# Substitutions in a nanobody directed at a Rhodomicrobium head decoration protein

The nanobody covered a surface of the Rhodomicrobium head decoration protein made of loops, short strands and helical turns, where exposed hydrophobic side chains lay among charged ones. All structures and effects on binding were computed, not measured.

Target sequence: MTVFHEGRHPGAYIVGEVEYLSRETVTFASGAVVEPGTVVARVTASEKYVPLDPSKNDGSQTADGISFGHVDASAADAVGVITERLTAVSAAELLWPAGITEAQKTAALTALRAKHIKAR

Starting nanobody: QVQLVESGGGLVQTGGSLRLSCAASGRTSSIDVVGWFRQAPGKEREFVSSIDLSGGSTFYANSVKGRFTISRDNAKNTVYLQMNSLKAEDTAVYYCAAELLSGEYYDGGRRNIYWGQGTQVTVSS

Modelled complex:
Amino acid sequence: MTVFHEGRHPGAYIVGEVEYLSRETVTFASGAVVEPGTVVARVTASEKYVPLDPSKNDGSQTADGISFGHVDASAADAVGVITERLTAVSAAELLWPAGITEAQKTAALTALRAKHIKAR
Amino acid sequence: QVQLVESGGGLVQTGGSLRLSCAASGRTSSIDVVGWFRQAPGKEREFVSSIDLSGGSTFYANSVKGRFTISRDNAKNTVYLQMNSLKAEDTAVYYCAAELLSGEYYDGGRRNIYWGQGTQVTVSS
């Protein structure tokens, strides 16, 4: 039986962190609604955050964090919070772009591990 | 439980160097990552550097990259922060913190991070 829940809760993917010191407030670029647990990347030129997109070459192809909460950037840039460092996370709770391959997930998890964000 | 004691702080001139130590005791085998944080007067505590004890990988805040080096001595259960080319803005109380390998509960509660008491670093011109 499938039970539909309300939207994802902030931080549901977190197994352990260094309190607020593991998180950062960032700007999400216009164009998406971002759910808690979404793997996100930083666009190099603008320094704004977007959902991970392995097909890009502007920085959004490299995982840089995980959205802590819901961020509605559909119509304009929006401020949101990410897990940026020093966090143990549940691999099963992470949200990935459609069509991502296992190799691309592994690359993203490796990039997150370099910031000591470690999936279990 | 894990106890952390920082040492090695002191007064140093701009351009100088200090090495901080974070000595761990207690259930040290449960420690996954050790981090250094700092807090200047009137400011919030901020991340400095961290080391993953399982693989030895290191990570640095941009403000210290190239000047600070985090390392470990597993035999002594000690993590070090070598601080070179010190600047006035590095003046702060430096804290180490240990994040536990297990994501489960300890000591009857939900505690996965342990802090030291801090050591003062003062950089004078």
């Amino acid at each position: 039986m499938t039970v539909f829940h309300e939207g994802r809760h902030p931080g549901a993917y977190i197994v352990g962190e260094v309190e607020y010191l593991s998180r950062e407030t960032v700007t999400f670029a216009s164009g998406a609604v971002v759910e808690p647990g979404t793997v996100v990347a930083r666009v190099t030129a603008s320094e704004k955050y977007v959902p991970l997109d392995p097909s890009k070459n502007d920085g959004s192809q490299t995982a840089d964090g995980i959205s802590f909460g819901h961020v509605d950037a559909s119509a304009a840039d929006a401020v949101g919070v990410i897990t940026e460092r020093l966090t143990a996370v549940s691999a099963a709770e992470l949200l990935w772009p459609a069509g991502i391959t296992e190799a691309q997930k592994t690359a993203a998890l490796t990039a997150l591990r370099a910031k000591h964000i470690k999936a279990r | 439980q894990v106890q952390l004691v920082e040492s090695g702080g002191g007064l140093v001139q701009t351009g100088g160097s200090l090495r901080l130590s974070c000595a761990a005791s207690g259930r040290t085998s449960s420690i996954d990552v050790v981090g250094w944080f700092r807090q200047a007067p009137g400011k919030e505590r901020e991340f400095v550097s961290s080391i993953d004890l399982s693989g030895g990988s290191t990570f640095y805040a941009n403000s210290v990259k190239g000047r600070f080096t985090i390392s470990r001595d597993n035999a002594k259960n000690t993590v070090y922060l070598q601080m070179n080319s010190l600047k006035a803005e590095d003046t702060a109380v430096y804290y180490c913190a240990a994040e536990l390998l297990s994501g489960e509960y300890y000591d009857g509660g939900r505690r996965n991070i342990y802090w030291g008491q801090g050591t003062q670093v003062t950089v004078s011109s």

Residues are numbered sequentially along each chain, without an antibody numbering scheme. In the starting model, binder framework residues Phe37, Arg45, Phe47 and Trp115 together covered target Val18, Leu21, Arg85 and Leu86. In the binder's CDR2 loop, Ser50 and Ser57 hydrogen-bonded to target His116, while Asp52 formed salt bridges with target Arg113 and Lys118.

## 1. T58H and L101D

In simulations of the complex, the variant with T58H and L101D bound far less favorably than the starting design. Binder Thr58 in CDR2 had only grazed target Ala114 and His116, and the backbone of Leu101 in CDR3 had hydrogen-bonded to target Arg120. The variant could not be placed reliably, so neither substitution could be singled out, and both were dropped.

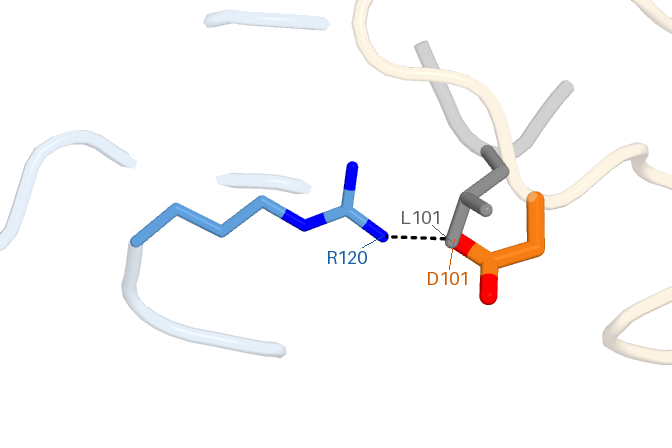
L101D near target Arg120, with the old side chain gray, the new one orange and target residues blue. Here and below, any dashes link polar atoms that lie close in one sampled model; the text goes by what most predictions agree on, which may be fewer bonds.

## 2. E99L and R110Q

As a result of E99L and R110Q, both in CDR3, predicted affinity increased. Binder Glu99 had made only marginal contacts, whereas Leu99 packed against target Val18 and Leu86. Position 110 had no persistent contact before or after. Binder Leu101 gained contact with target Leu86 but lost its hydrogen bond to Arg120, and binder Asp32 lost a salt bridge to target Lys118.

Replacing a carboxylate with a nonpolar group beside two hydrophobic residues plausibly explained the gain, although E99L was not tested alone. Both substitutions were carried forward.

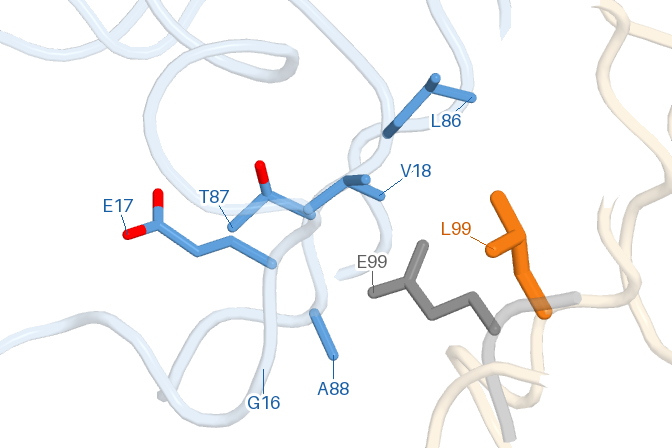
E99L among target Gly16, Glu17, Val18, Leu86, Thr87 and Ala88.

## 3. S54M and S57F

After S54M and S57F in CDR2, predicted affinity was reduced. Position 54 stayed clear of the target. Binder Phe57 kept the backbone hydrogen bond to target His116 but lacked the hydroxyl that had supplied a second one, and binder Asp52 stopped packing against that histidine. A looser hold on His116 was the likely cost, and the pair was discarded.

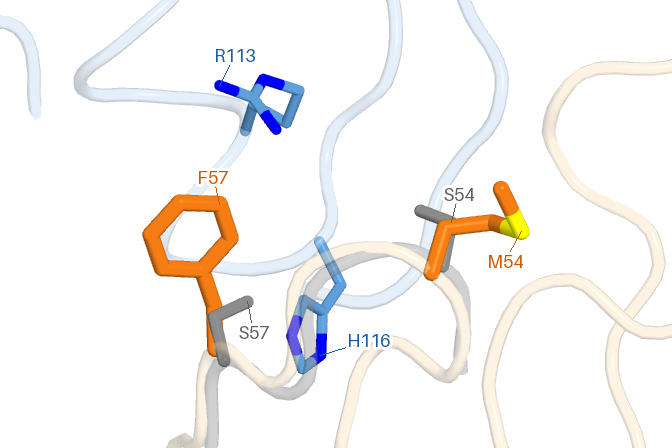
S57F and S54M with target Arg113 and His116.

## 4. S50D

The S50D variant bound far less favorably in simulations than the best design so far. Binder Ser50 had hydrogen-bonded to target His116, close to Leu86, and with aspartate no dependable binding arrangement emerged. A charged group was probably too costly to bury in this confined site. Serine was retained.

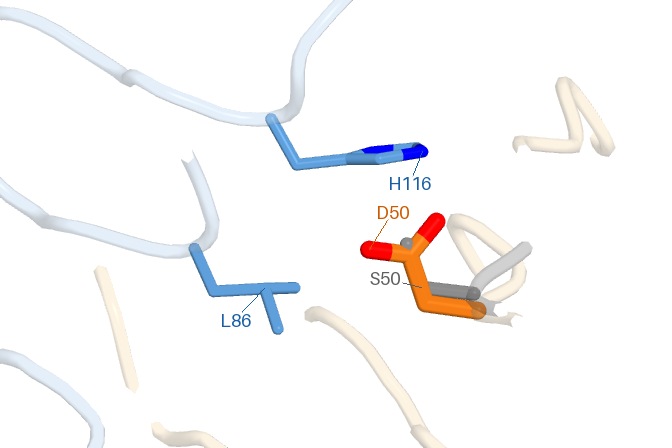
S50D beside target Leu86 and His116.

## 5. L101Y

With L101Y, predicted affinity rose. Binder Leu101 had rested against target Leu86 and Thr87. Tyrosine kept those contacts, reached Ala88 and Lys118, and hydrogen-bonded to the target backbone at Thr87 and His116. Its own backbone also regained the bond to target Arg120. The site appeared to suit a broad ring with a polar tip, able to cover nonpolar surface while pairing with backbone groups. L101Y was carried forward.

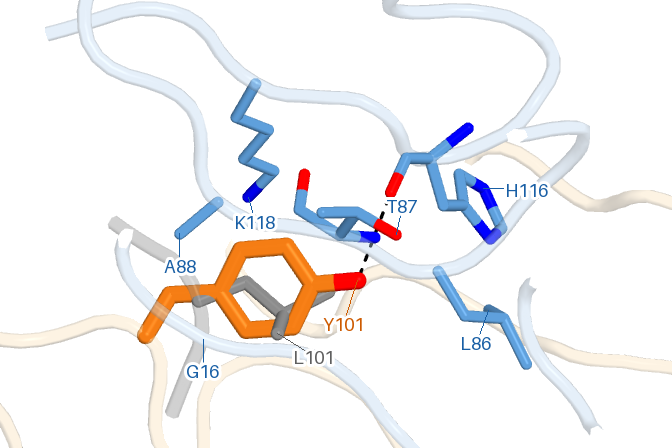
L101Y with target Gly16, Leu86, Thr87, Ala88, His116 and Lys118.

## 6. E104D

Predicted affinity after E104D was essentially unchanged. Neither acidic side chain at this CDR3 position made lasting contact with the target, so shortening it presumably mattered little. The substitution was not kept.

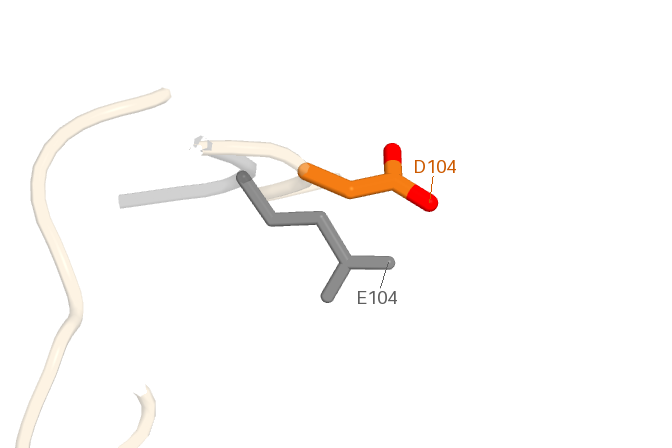
E104D, with no target residue near enough to be drawn.

## 7. F59D

In simulations, the F59D variant bound about as favorably as the best design so far. Binder Phe59 in CDR2 had lain against target Lys115, while aspartate only brushed Ala114, Lys115 and His116. The ring contact may have contributed little, or a negative charge near the lysine may have offset its loss, though no salt bridge appeared. Phenylalanine stayed.

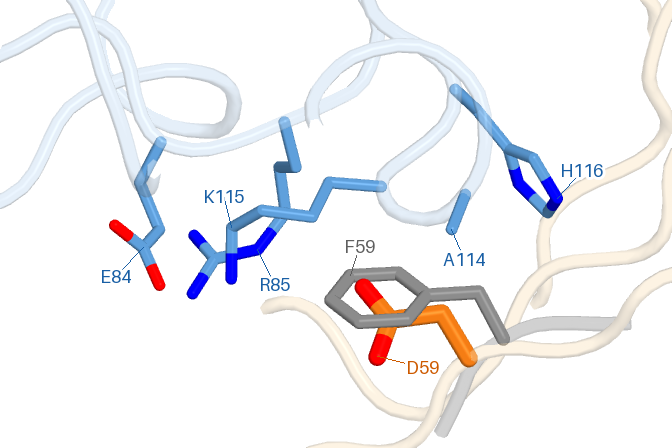
F59D near target Glu84, Arg85, Ala114, Lys115 and His116.

## 8. S50Q and I113V

As a result of S50Q and I113V, predicted affinity fell sharply. Binder Ser50 had bonded to target His116, and Ile113 in CDR3 had contacted target Glu17 and Val18. No trustworthy model of the new complex was obtained. Given the result with aspartate, crowding by the longer glutamine was the likelier cause, but the pairing left this unproven. The variant was set aside.

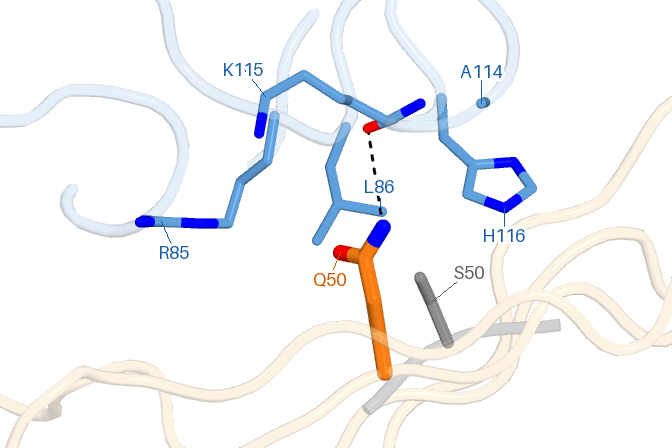
S50Q with target Arg85, Leu86, Ala114, Lys115 and His116.

## 9. R111L and I113V

After R111L and I113V in CDR3, predicted affinity improved. Binder Arg111 had not engaged the target, but Leu111 settled against target Gly16 and Glu17 and formed a backbone-to-backbone hydrogen bond with Glu17. Binder Val113 kept the contact with target Val18 and gave up the one with Glu17.

Other contacts shifted too. Binder Glu44 and Arg45 engaged target Tyr20, and Phe59 reached target Arg85. Binder Phe37 and Trp115 left target Val18, and Tyr101 lost its bond to target Thr87. The gain plausibly came from CDR3 lying more closely along the target loop. Both substitutions were carried forward, and the acceptance of valine here pointed further toward S50Q as the cause of the previous result.

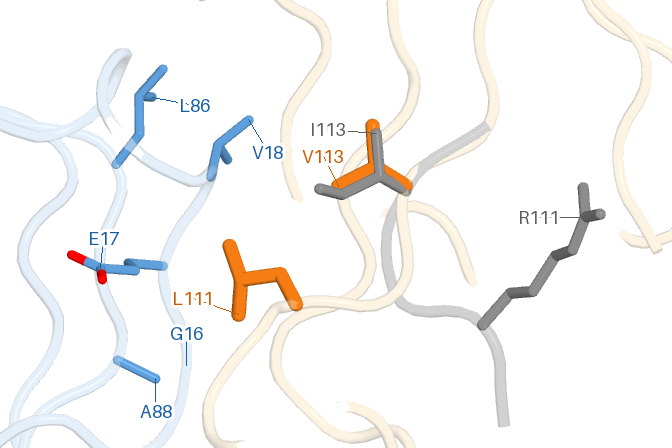
R111L and I113V with target Gly16, Glu17, Val18, Leu86 and Ala88, the old binder laid onto the new pose.

## 10. S50T and S57N

The variant carrying S50T and S57N bound far less favorably in simulations than the best design so far. Both new binder residues still hydrogen-bonded to target His116. Thr50 added packing against His116 and Leu86, while Asn57 traded its backbone bond to His116 for contacts with target Ala114.

Elsewhere, binder Asp52 lost packing with target His116, Tyr101 with Leu86, and Gly109 lost a backbone bond to target Glu17. The larger side chains may have displaced the binder, although the contacts did not fully explain so large a drop. Both serines were retained.

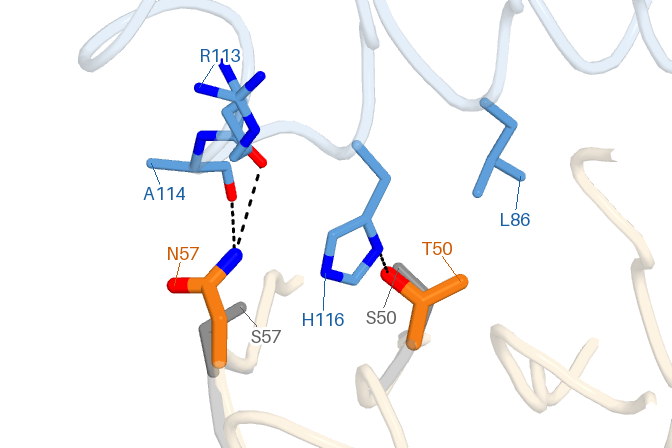
S57N and S50T with target Leu86, Arg113, Ala114 and His116.

## 11. L99K and Y105L

With L99K and Y105L in CDR3, predicted affinity decreased steeply. Binder Leu99 had covered target Val18 and Leu86, and Tyr105 had leaned on target Val15. The variant's position on the target was too uncertain to interpret. Lysine probably suited the hydrophobic patch poorly, but losing the tyrosine could also have contributed. Neither was adopted.

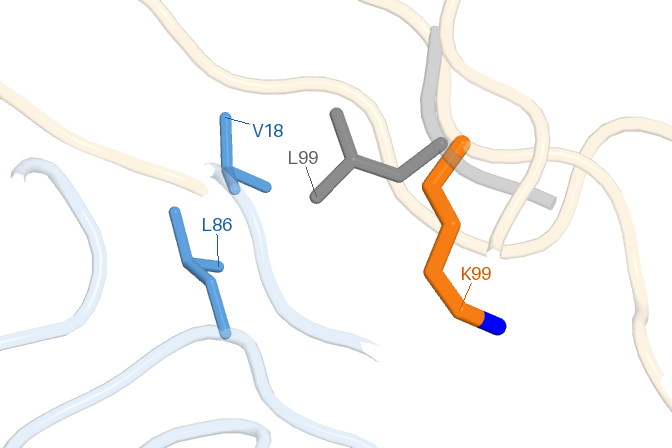
L99K beside target Val18 and Leu86, the variant laid onto the earlier design's pose.

## 12. L111Q

Predicted affinity after L111Q was reduced. Binder Gln111 lost the packing against target Gly16 and Glu17 and the backbone bond to Glu17, which binder Gly109 also released. Binder Glu44 left target Tyr20 and Phe59 left target Arg85, while the earlier contacts of Tyr101 with target Thr87 and Trp115 with target Val18 returned. Since neither arginine nor glutamine engaged the target, leucine's nonpolar side chain probably held this stretch in place for backbone pairing. Leucine was kept.

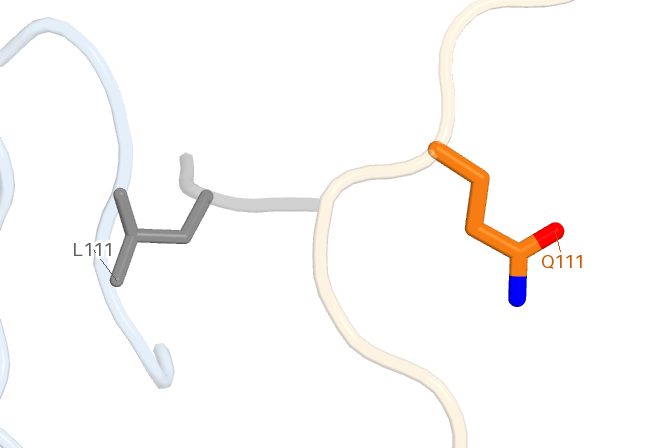
L111Q, with the old binder laid onto the new pose and no target residue near enough to be drawn.

## 13. T58A and L100D

In simulations, the variant with T58A and L100D bound about as favorably as the best design so far. Binder position 58 remained at the fringe of target Ala114 and His116, and position 100 in CDR3 stayed out of contact. A new charge was apparently tolerated there, even between two interface residues. The pair was not carried forward.

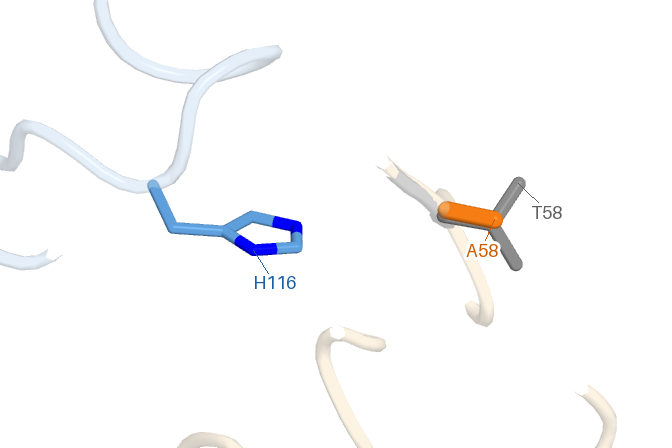
T58A near target His116.

## 14. Y101H

As a result of Y101H, predicted affinity dropped greatly. Binder Tyr101 had spanned target Leu86, Thr87, Ala88 and Lys118, with hydrogen bonds to His116 and Arg120. Histidine maintained none of these, and the return of the salt bridge between binder Asp32 and target Lys118 did not compensate. The smaller, more polar ring probably lacked the necessary reach and nonpolar surface. Tyrosine remained.

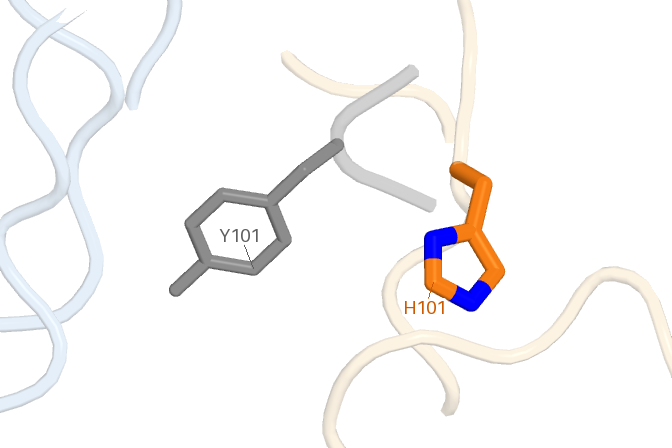
Y101H, with the old binder laid onto the new pose and no target residue near enough to be drawn.

## 15. L99R and Y101F

After L99R and Y101F, predicted affinity was greatly reduced. Binder Arg99 lay against target Glu17 and Val18 and hydrogen-bonded to the backbone of Leu86, but no longer packed against that leucine. Binder Phe101 disengaged entirely. Binder Tyr105 gained contact with target Arg120, while Glu44 and Arg45 lost target Tyr20 and Gly109 lost its bond to target Glu17. The missing tyrosine hydroxyl and the charge at position 99 were both plausible causes and could not be separated. The variant was discarded.

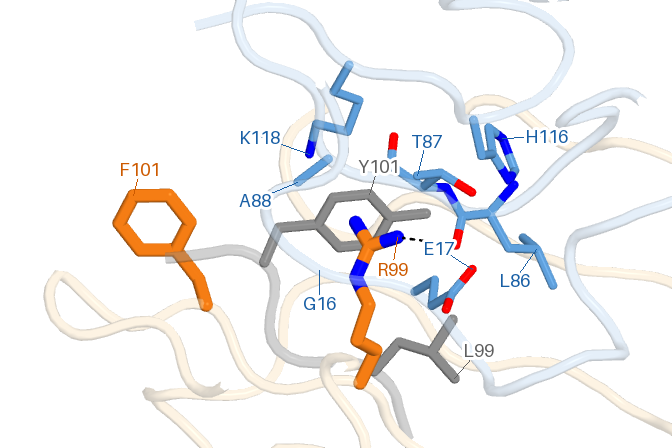
L99R and Y101F with target Gly16, Glu17, Leu86, Thr87, Ala88, His116 and Lys118.

## 16. I51V

The I51V variant bound about as favorably in simulations as the best design so far. Either residue at this CDR2 position only skimmed target His116, so removing one methyl group seemingly left the interface undisturbed. The substitution was not kept.

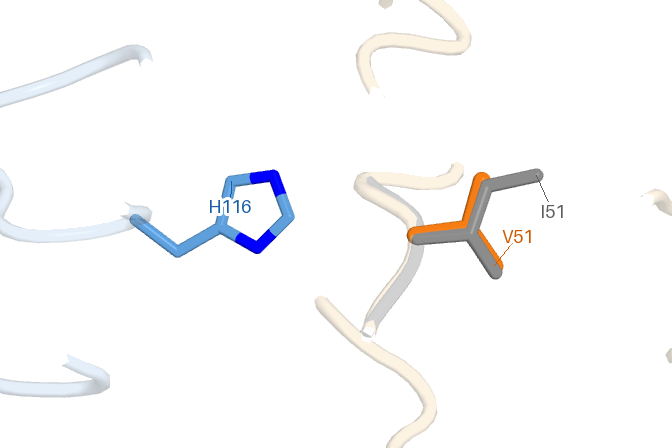
I51V near target His116.

## Final design and preferences of the target

The best design overall was variant 9, carrying E99L, L101Y, R110Q, R111L and I113V, all in CDR3. It was predicted to bind far more favorably than the starting nanobody, with a confidently modelled interface. In that model, binder Gln110 also contacted target Glu17 and Glu19 and hydrogen-bonded to the Glu19 backbone.

Final nanobody: QVQLVESGGGLVQTGGSLRLSCAASGRTSSIDVVGWFRQAPGKEREFVSSIDLSGGSTFYANSVKGRFTISRDNAKNTVYLQMNSLKAEDTAVYYCAALLYSGEYYDGGQLNVYWGQGTQVTVSS

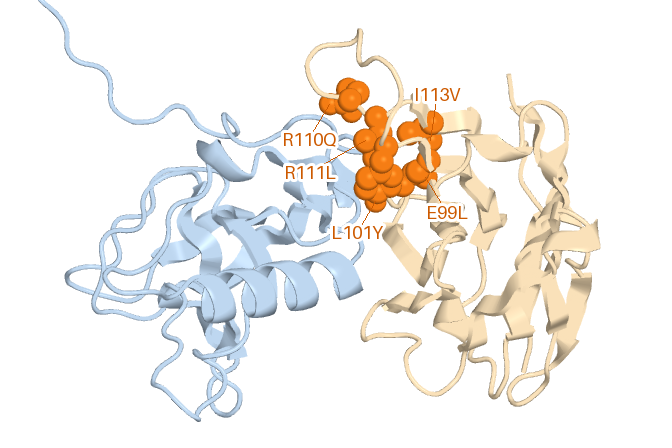
The final complex, with the target pale blue, the binder pale orange and side chains differing from the start as orange spheres.

The predictions favored nonpolar cover over target Val18, Leu21 and Leu86, supplied by binder Leu99 and Val113 and framework Phe37, Phe47 and Trp115. They favored tyrosine at binder position 101, combining packing from target Leu86 to Lys118 with a hydrogen bond to the His116 backbone, and leucine at 111, supporting backbone pairing with target Glu17. Around target His116, they favored small hydroxyl-bearing serines at binder positions 50 and 57, beside the salt bridge from binder Asp52 to target Lys118.

The substitutions tried at binder positions 51, 59, 100 and 104, and alanine at 58, made little predicted difference. The predictions argued against larger or charged residues at 50, histidine at 101 and polar residues at 111. On the weaker evidence of paired substitutions, they also disfavored larger side chains at 57, charge at 99, and aspartate or phenylalanine at 101.